A lysine on one strand of FlbD, a flagellar protein from Bacillota, sits between acidic side chains from both halves of the starting antibody Fv. Every structure and binding effect described here is computed, and none is measured.

Target: MIYVTRLNGKVFALNCDLIETMEETPDTVITLTGGNKFVVSESIKVLIERIIEFRRNCQQFPMIEE

Starting design: VH: EVQLVESGGGLVQPGGSLRLSCAASGFSVYNYFMHWVRQAPGKGLEWVAEFFSYLDVTYYADSVKGRFTISADTSKNTAYLQMNSLRAEDTAVYYCARGEPQLVGGVIYMDMGYWGQGTLVTVSS VL: DIQMTQSPSSLSASVGDRVTITCRASQSVDNELAWYQQKPGKAPKLLIYSATYLQSGVPSRFSGSRSGTDFTLTISSLQPEDFATYYCQQSYSTQDTFGQGTKVEIK

Modelled complex:
């Protein structure tokens, strides 16, 4: 899961394994498998970094409650 | 056995301050959206604030911006609502609530699945 | 700010009746719509999330539906424990706005 931000400033979470495409026009449009679309304020570069970080954590033990 | 227990309600004069606490058990407050929701006597629900400690994200209702501060202390597993410049219209039962993650169609929904019992705040001269 | 308008404000019904409550958003909230039940002196209880999904432990006589910005909570056969006030809430914006509530009373 990665957290993303709507243009109105609301944070929500997406299952990044379901992301099919991302396109900047000029805001980032995320298309999920099945065709649902989300417009987010993060750049594709930032989203890729979040996806990489999430996948790195899945290959390690998850963070436990602090 | 998720539990939320609010405390700190009471009688306070207009212009005064009060801090509400929400003691949590069965989960870490760090990992969930925590909310405050209020209900004036005989009235409907009004969302007040939410905080997500993991991302350090806060949102406030316009009616309380600049007067109320939501926070959490993860070492005490407790959420707080600091209420300043109190007005008569802030008189309400204040509920603490936790988001409950639900995965639907690649989105996580975090609607309030767990609630405390509420604590009464009365702002009166 | 997104306003949520519920109708009716109150209704009277008998046990066994089909009850329908509507909630209209002032703009699109996608599927970020929840329904809550509240009984007097108690905290609210989550019934429906994501417009149409039943929360665990909620009886199947409750259902939610969406048509654009219009959302509906339906109770297919009203039971004695269903006499309560019902609220919709959007969480699409940074203002998690509730509707004004619908009180369901015994006829």
């Amino acid at each position: 899961m990665i957290y993303v931000t709507r243009l109105n400033g609301k944070v929500f979470a997406l299952n990044c394994d379901l992301i099919e495409t991302m396109e900047e026009t000029p805001d980032t449009v995320i298309t999920l498998t099945g065709g649902n679309k989300f417009v987010v304020s993060e750049s594709i570069k930032v989203l890729i970094e979040r996806i990489i970080e999430f996948r790195r954590n899945c290959q390690q033990f998850p963070m436990i409650e602090e | 056995e998720v539990q939320l227990v609010e405390s700190g309600g009471g009688l306070v004069q207009p212009g005064g301050s009060l801090r509400l606490s929400c003691a949590a058990s069965g989960f870490s407050v760090y990992n969930y959206f925590m909310h405050w929701v209020r209900q004036a006597p005989g009235k409907g629900l009004e969302w007040v604030a939410e905080f997500f400690s993991y991302l350090d994200v806060t949102y406030y209702a316009d009616s309380v911006k600049g007067r109320f501060t939501i926070s959490a202390d993860t070492s005490k597993n407790t959420a707080y609502l600091q209420m300043n410049s109190l007005r008569a219209e802030d008189t309400a039962v204040y509920y603490c609530a936790r988001g409950e993650p639900q995965l639907v169609g690649g989105v996580i929904y975090m609607d309030m699945g767990y609630w405390g019992q509420g604590t009464l705040v009365t702002v009166s001269s | 700010d997104i306003q949520m308008t519920q109708s009716p404000s109150s209704l009277s019904a008998s046990v066994g009746d089909r009850v329908t409550i509507t909630c209209r958003a002032s703009q699109s909230v996608d599927n970020e719509l929840a329904w809550y039940q509240q009984k007097p002196g108690k905290a609210p209880k989550l019934l429906i999330y994501s417009a149409t999904y039943l929360q665990s432990g909620v009886p199947s006589r409750f259902s939610g539906s969406r048509s654009g910005t219009d959302f509906t909570l339906t109770i297919s056969s009203l039971q004695p424990e269903d006499f309560a006030t019902y609220y919709c809430q959007q969480s699409y914006s940074t203002q998690d706005t509730f509707g004004q509530g619908t009180k369901v009373e015994i006829k």

Numbering runs sequentially along each chain rather than by an antibody scheme. Binder residues carry VH or VL; unprefixed residues are the target's. The lysine, K10, forms salt bridges with VH E50 and VL D96. CDR-H2 covers Y3 and V11, while CDR-H3 pairs its backbone with A13 and N15. Each variant is built on the incumbent, the best design so far.

## VL 93 and 94

In VL S93→N + VL T94→S, the original serine's backbone hydrogen-bonds to K10, and the threonine rests against G9 and K10. The predicted affinity trails the incumbent's by a wide margin. The variant cannot be placed reliably on the target, so its contacts are unknown. Losing threonine's methyl group may loosen the fit, but neither change is isolated.

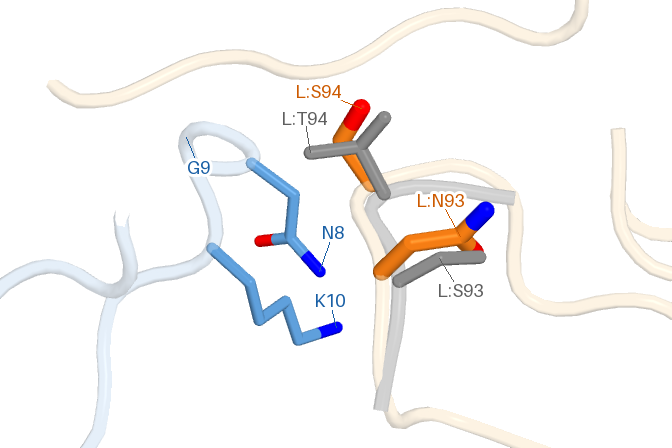
VL S93→N + VL T94→S beside N8, G9 and K10, with old side chains gray, new ones orange and target residues blue. The close-ups each come from a single predicted structure, whose polar contacts are dashed; some don't hold up in repeat predictions, and the text doesn't count them.

## VL 52

VL T52→S alters a CDR-L2 residue with no lasting target contact. The model expects binding to hold. Serine also stays clear of the target, which probably explains the indifference.

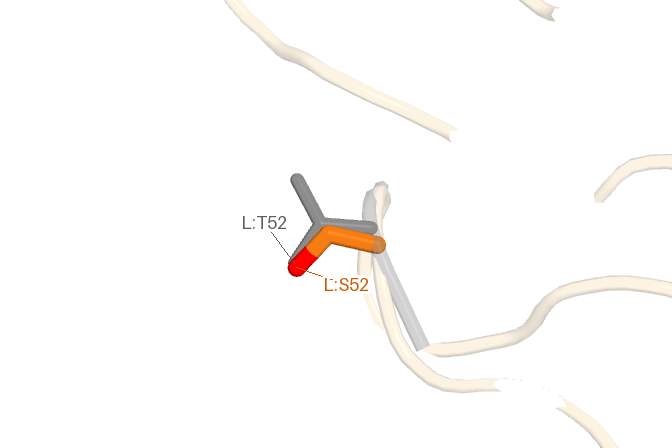
VL T52→S, with no target residue near enough to draw.

## VH 28 and VL 96

VH S28→F + VL D96→Q replaces a serine away from the interface and a salt-bridge partner of K10. Binding drops, per the model. VH F28 makes no contact, and VL Q96 only grazes K10, which also loses its bonds to VH E50 and VL S93. Removing the charge probably unsettles the whole arrangement around the lysine.

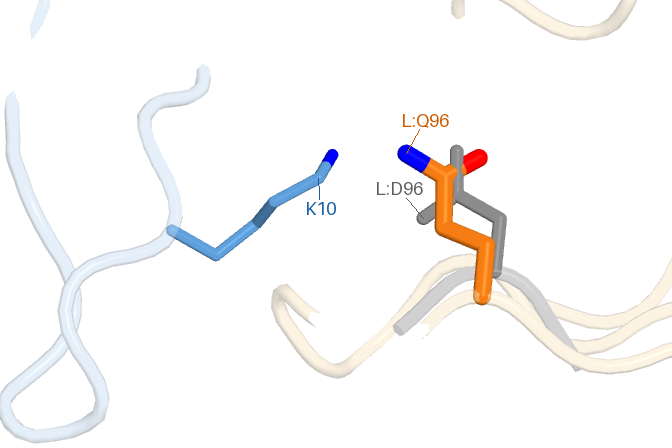
VL D96→Q beside K10.

## VH 29 and 52

VH V29→L + VH F52→L changes a non-contacting valine and a ring lying against Y3. This form is predicted to grip more tightly and becomes the incumbent. VH L29 stays off the target, and VH L52 still meets Y3. VH L55 leaves Y3, but the VH N31 backbone now hydrogen-bonds to it, and VH F33 reaches Y3 and V11. Either change might let CDR-H1 settle closer.

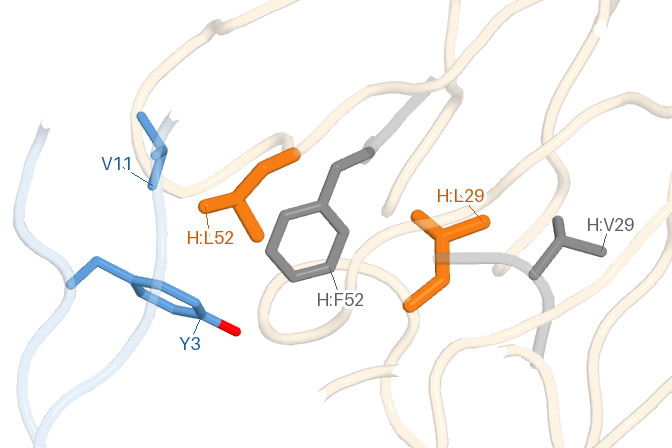
VH V29→L + VH F52→L, shown with Y3 and V11.

## VH 103

VH L103→E replaces a CDR-H3 leucine that only brushes N15. There is reason to expect stronger binding, and the change is carried forward. Glutamate lies against N15 and hydrogen-bonds to it. A carboxylate likely suits this polar amide better than a hydrocarbon does.

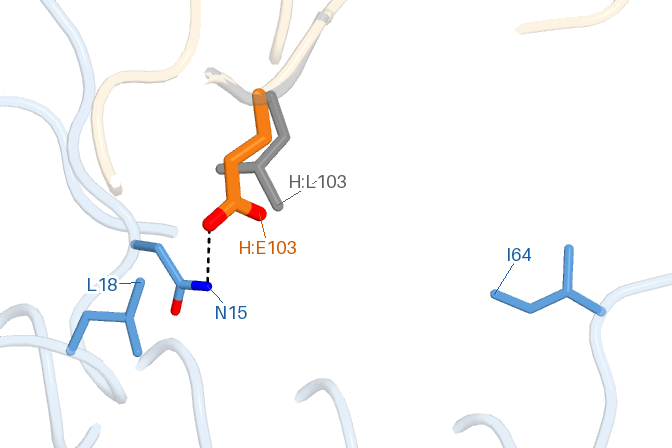
VH L103→E near N15, L18 and I64.

## VH 106

VH G106→Y adds a ring where glycine pairs its backbone with N15. Predicted affinity falls steeply. The backbone bond survives and tyrosine reaches L32, N36 and F38, though VH E103 no longer nestles against N15. Extra contact need not mean better fit: the loop may need glycine's small size or backbone freedom.

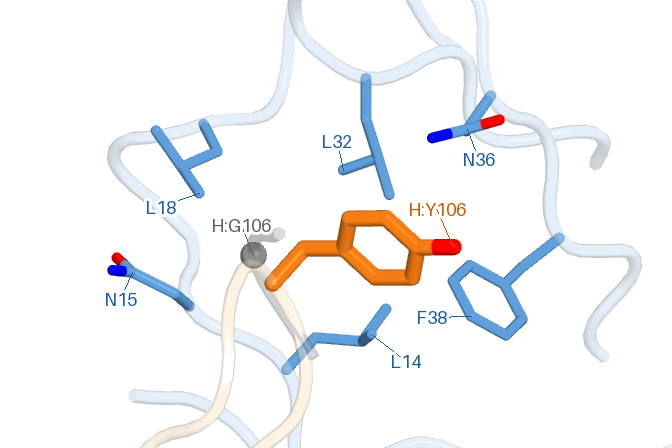
VH G106→Y among N15, L32, N36 and F38.

## VH 55 and 105

In VH L55→R + VH G105→I, the leucine now contacts V11 and R50, while the glycine skims L32 and N36. The computed affinity roughly equals the incumbent's, so neither is kept. Arginine meets Y3 but brings positive charge near R50, and isoleucine grazes L18, L32 and T33. VH Y54 loses E53, and VH F33 loses Y3. The contacts do not explain why this costs so little.

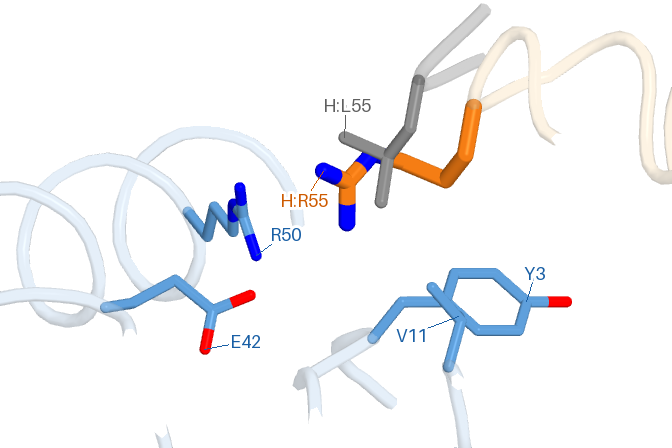
VH L55→R near Y3, V11 and R50.

## VH 101 and VL 91

VH P101→Y + VL S91→G replaces a non-contacting proline and a serine at the fringe of R6 and K10. The model expects little difference, and the incumbent stays. Tyrosine covers M1 and hydrogen-bonds to Y3, while glycine remains marginal. VH M110 trades M1 for F12, and CDR-H2 loses packing with R50 and E53, so gains and losses may cancel.

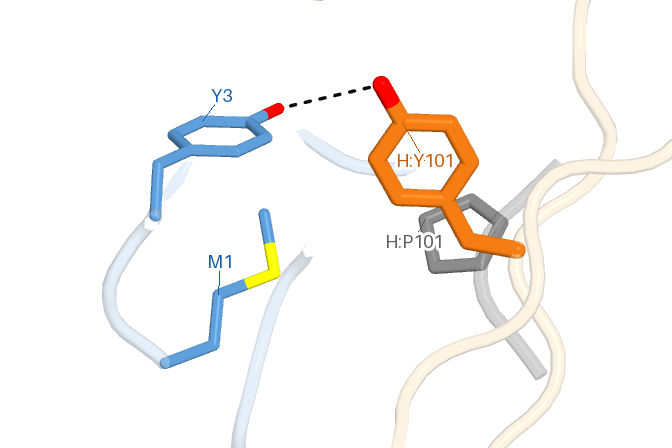
VH P101→Y beside M1 and Y3.

## VH 107 and 110

VH V107→L + VH M110→W enlarges a valine touching F38 and a methionine touching M1 and Y3. Modelled binding drops. Leucine adds F12 and L14, but tryptophan keeps only Y3. The hydrogen bonds from VH N31 to Y3 and VH Y54 to E53 disappear, suggesting that the added bulk displaces neighbouring loops.

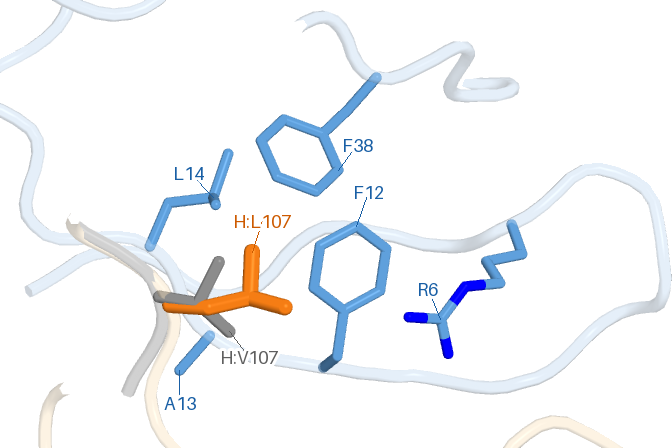
VH V107→L near F12, L14 and F38.

## VL 93

VL S93→D changes the serine whose backbone bonds to K10. This form is predicted to grip about as tightly and is not kept. Aspartate preserves that bond without adding a salt bridge, so the backbone seems to do the work here.

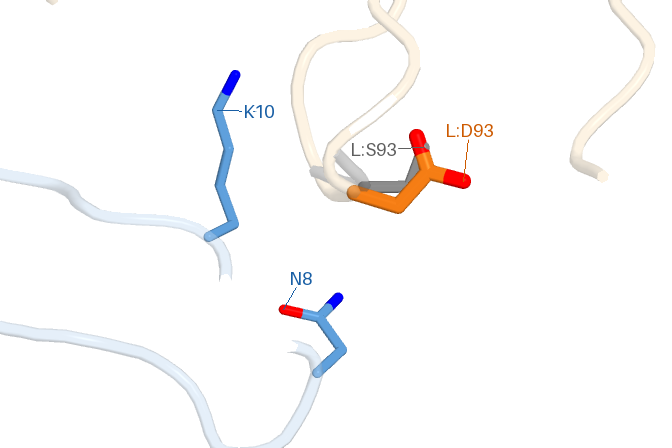
VL S93→D beside N8 and K10.

## VH 52 and 111

VH L52→N + VH D111→S replaces the leucine against Y3 and a non-contacting aspartate. Binding is expected to be neither stronger nor weaker, leaving the incumbent in place. Asparagine scarcely reaches Y3, serine touches nothing, and the bonds from VH N31 to Y3 and VH Y54 to E53 vanish. VH V107 gains L14, which may compensate.

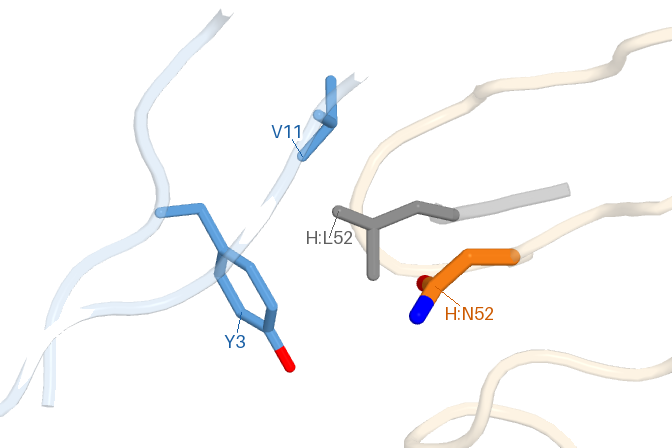
VH L52→N near Y3 and V11.

## VH 52 and 59

VH L52→Y + VH Y59→R changes that leucine again, along with a tyrosine that lies across G9 and K10 and hydrogen-bonds to the backbone of G9 and V11. Predicted affinity falls sharply. VH Y52 hydrogen-bonds to Y3, but arginine gives up the backbone bonds and sets positive charge beside K10, whose bridge to VH E50 breaks. Repulsion is a plausible cause, though the ring at VH 52 may contribute.

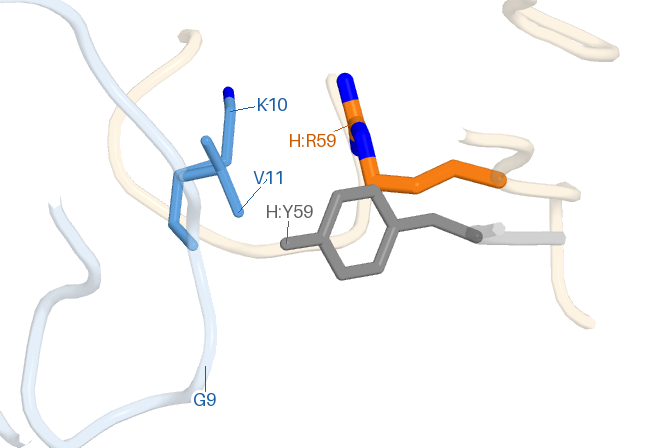
VH Y59→R beside G9, K10 and V11.

## VH 58 and 101

VH T58→A + VH P101→Y alters residues that both lack a persistent target contact. The predicted affinity about matches the incumbent's, and neither is kept. Alanine stays clear, while tyrosine again engages M1 and Y3. VH M110 loses M1, VH V57 loses V11 and VH I108 loses N15, perhaps offsetting the gain.

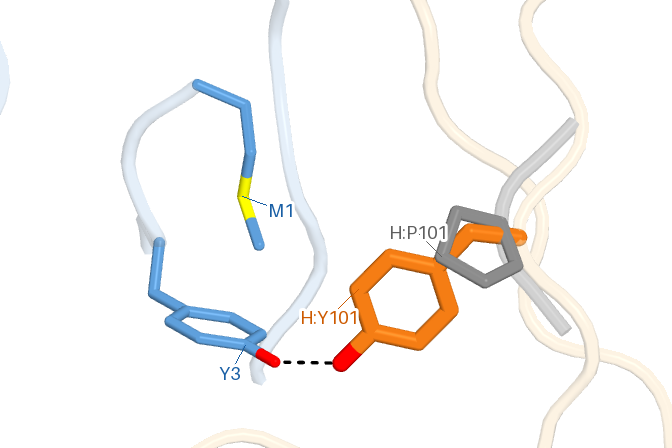
VH P101→Y with M1 and Y3.

## VH 31 and VL 92

In VH N31→W + VL Y92→L, the original backbones bond to Y3 and N8 respectively, and the tyrosine leans on R6. The model expects binding to hold, so the incumbent remains. Both bonds persist, leucine still meets R6, and tryptophan adds N57, although VL E32 packs less against R6. Backbone bonding probably makes these positions tolerant.

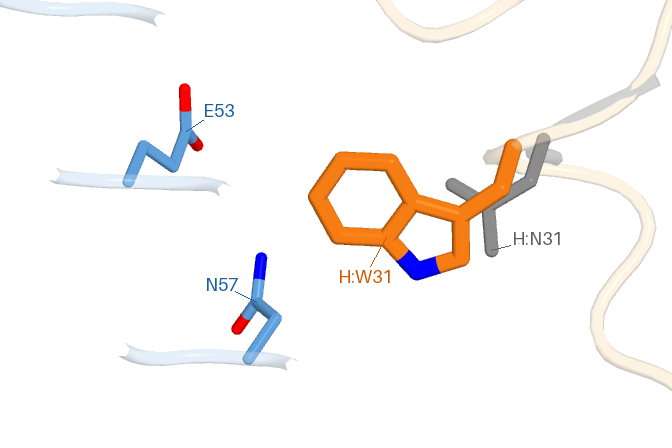
VH N31→W near E53 and N57.

## VH 103 and VL 93

VH E103→S + VL S93→W replaces the glutamate bonded to N15 and the serine bonded to K10. Modelled binding holds steady, and neither is adopted. Both bonds go; VH S103 just skims E66, while tryptophan settles against N8. That packing may repay the losses, but the pair does not separate the effects.

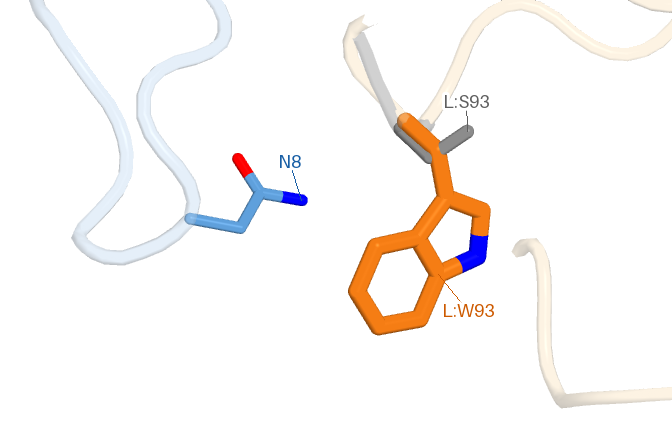
VL S93→W beside N8.

## VH 101 and 102

VH P101→Y + VH Q102→H changes adjacent CDR-H3 residues, neither in regular contact with the target. This form is predicted to grip more tightly and becomes the incumbent. Besides engaging M1 and Y3, tyrosine now meets P62 and I64 and pairs its backbone with E65. Histidine lies against E65, VH N31 and VH Y32 reach P62, and VH Y32 bonds to the M63 backbone.

The pair appears to recruit the target's C-terminal tail. Since this tyrosine brought no net gain with other partners, histidine may be what enables it, though histidine is never tested alone.

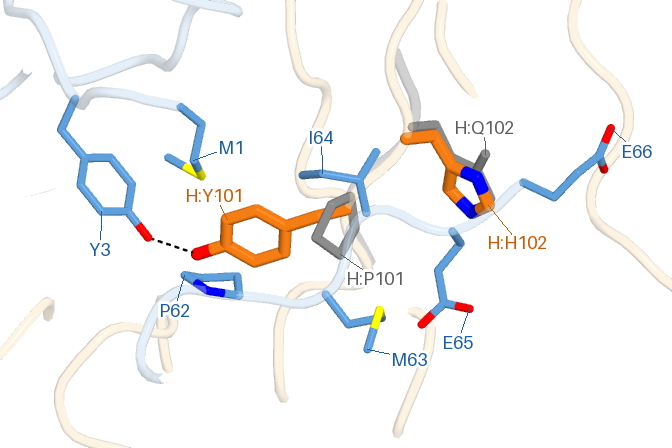
VH P101→Y + VH Q102→H with M1, Y3 and the stretch from P62 to E66.

## VH 101 and 108

VH Y101→D + VH I108→V removes that tyrosine and shortens an isoleucine touching M1, A13, L14, N15 and I64. There is reason to expect weaker binding. Aspartate makes no lasting contact, valine keeps only M1 and A13, and CDR-H1 releases P62 and M63. Both changes remove nonpolar surface that probably holds the tail.

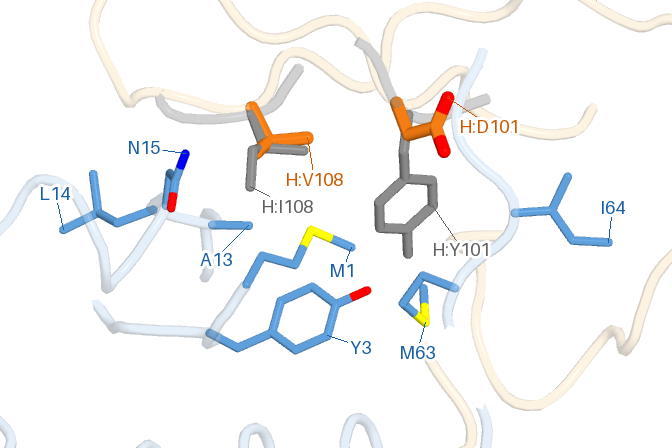
VH Y101→D + VH I108→V near M1, Y3, A13 and I64.

## What FlbD asks of a binder

The best design carries VH V29→L + VH F52→L + VH P101→Y + VH Q102→H + VH L103→E, with VL unchanged. It is predicted to bind far better than the start, with a confidently modelled interface.

Final design: VH: EVQLVESGGGLVQPGGSLRLSCAASGFSLYNYFMHWVRQAPGKGLEWVAEFLSYLDVTYYADSVKGRFTISADTSKNTAYLQMNSLRAEDTAVYYCARGEYHEVGGVIYMDMGYWGQGTLVTVSS VL: DIQMTQSPSSLSASVGDRVTITCRASQSVDNELAWYQQKPGKAPKLLIYSATYLQSGVPSRFSGSRSGTDFTLTISSLQPEDFATYYCQQSYSTQDTFGQGTKVEIK

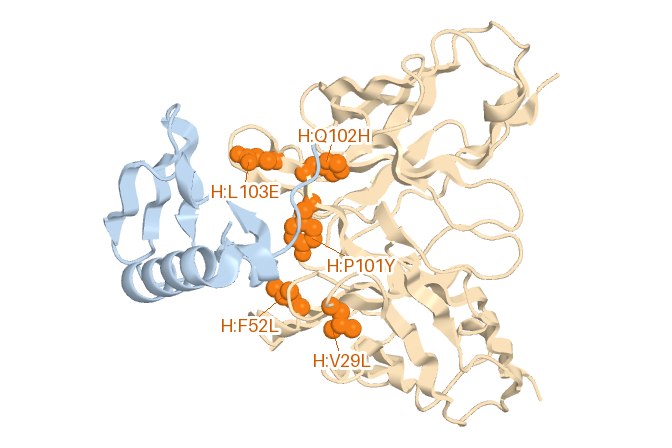
The final complex, with the target pale blue, the binder pale orange and side chains that differ from the start as orange spheres.

Around K10, the predictions favor acids at VH 50 and VL 96, tyrosine at VH 59 and, tentatively, threonine at VL 94. Y3 and V11 take hydrophobic cover from VH F33 and VH L52, though the latter is not indispensable. Along A13 to N15, they favor isoleucine at VH 108, glycine at VH 106 and a hydrogen-bonding glutamate over leucine at VH 103. Tyrosine at VH 101 together with histidine at VH 102 extends the interface onto the tail. VH 31, VL 92 and VL 93, which bond through their backbones, appear more permissive.

The predictions argue against removing negative charge or adding positive charge beside K10, placing a large ring at VH 106, enlarging VH 107 and VH 110 together, or shrinking VH 101 and VH 108 together.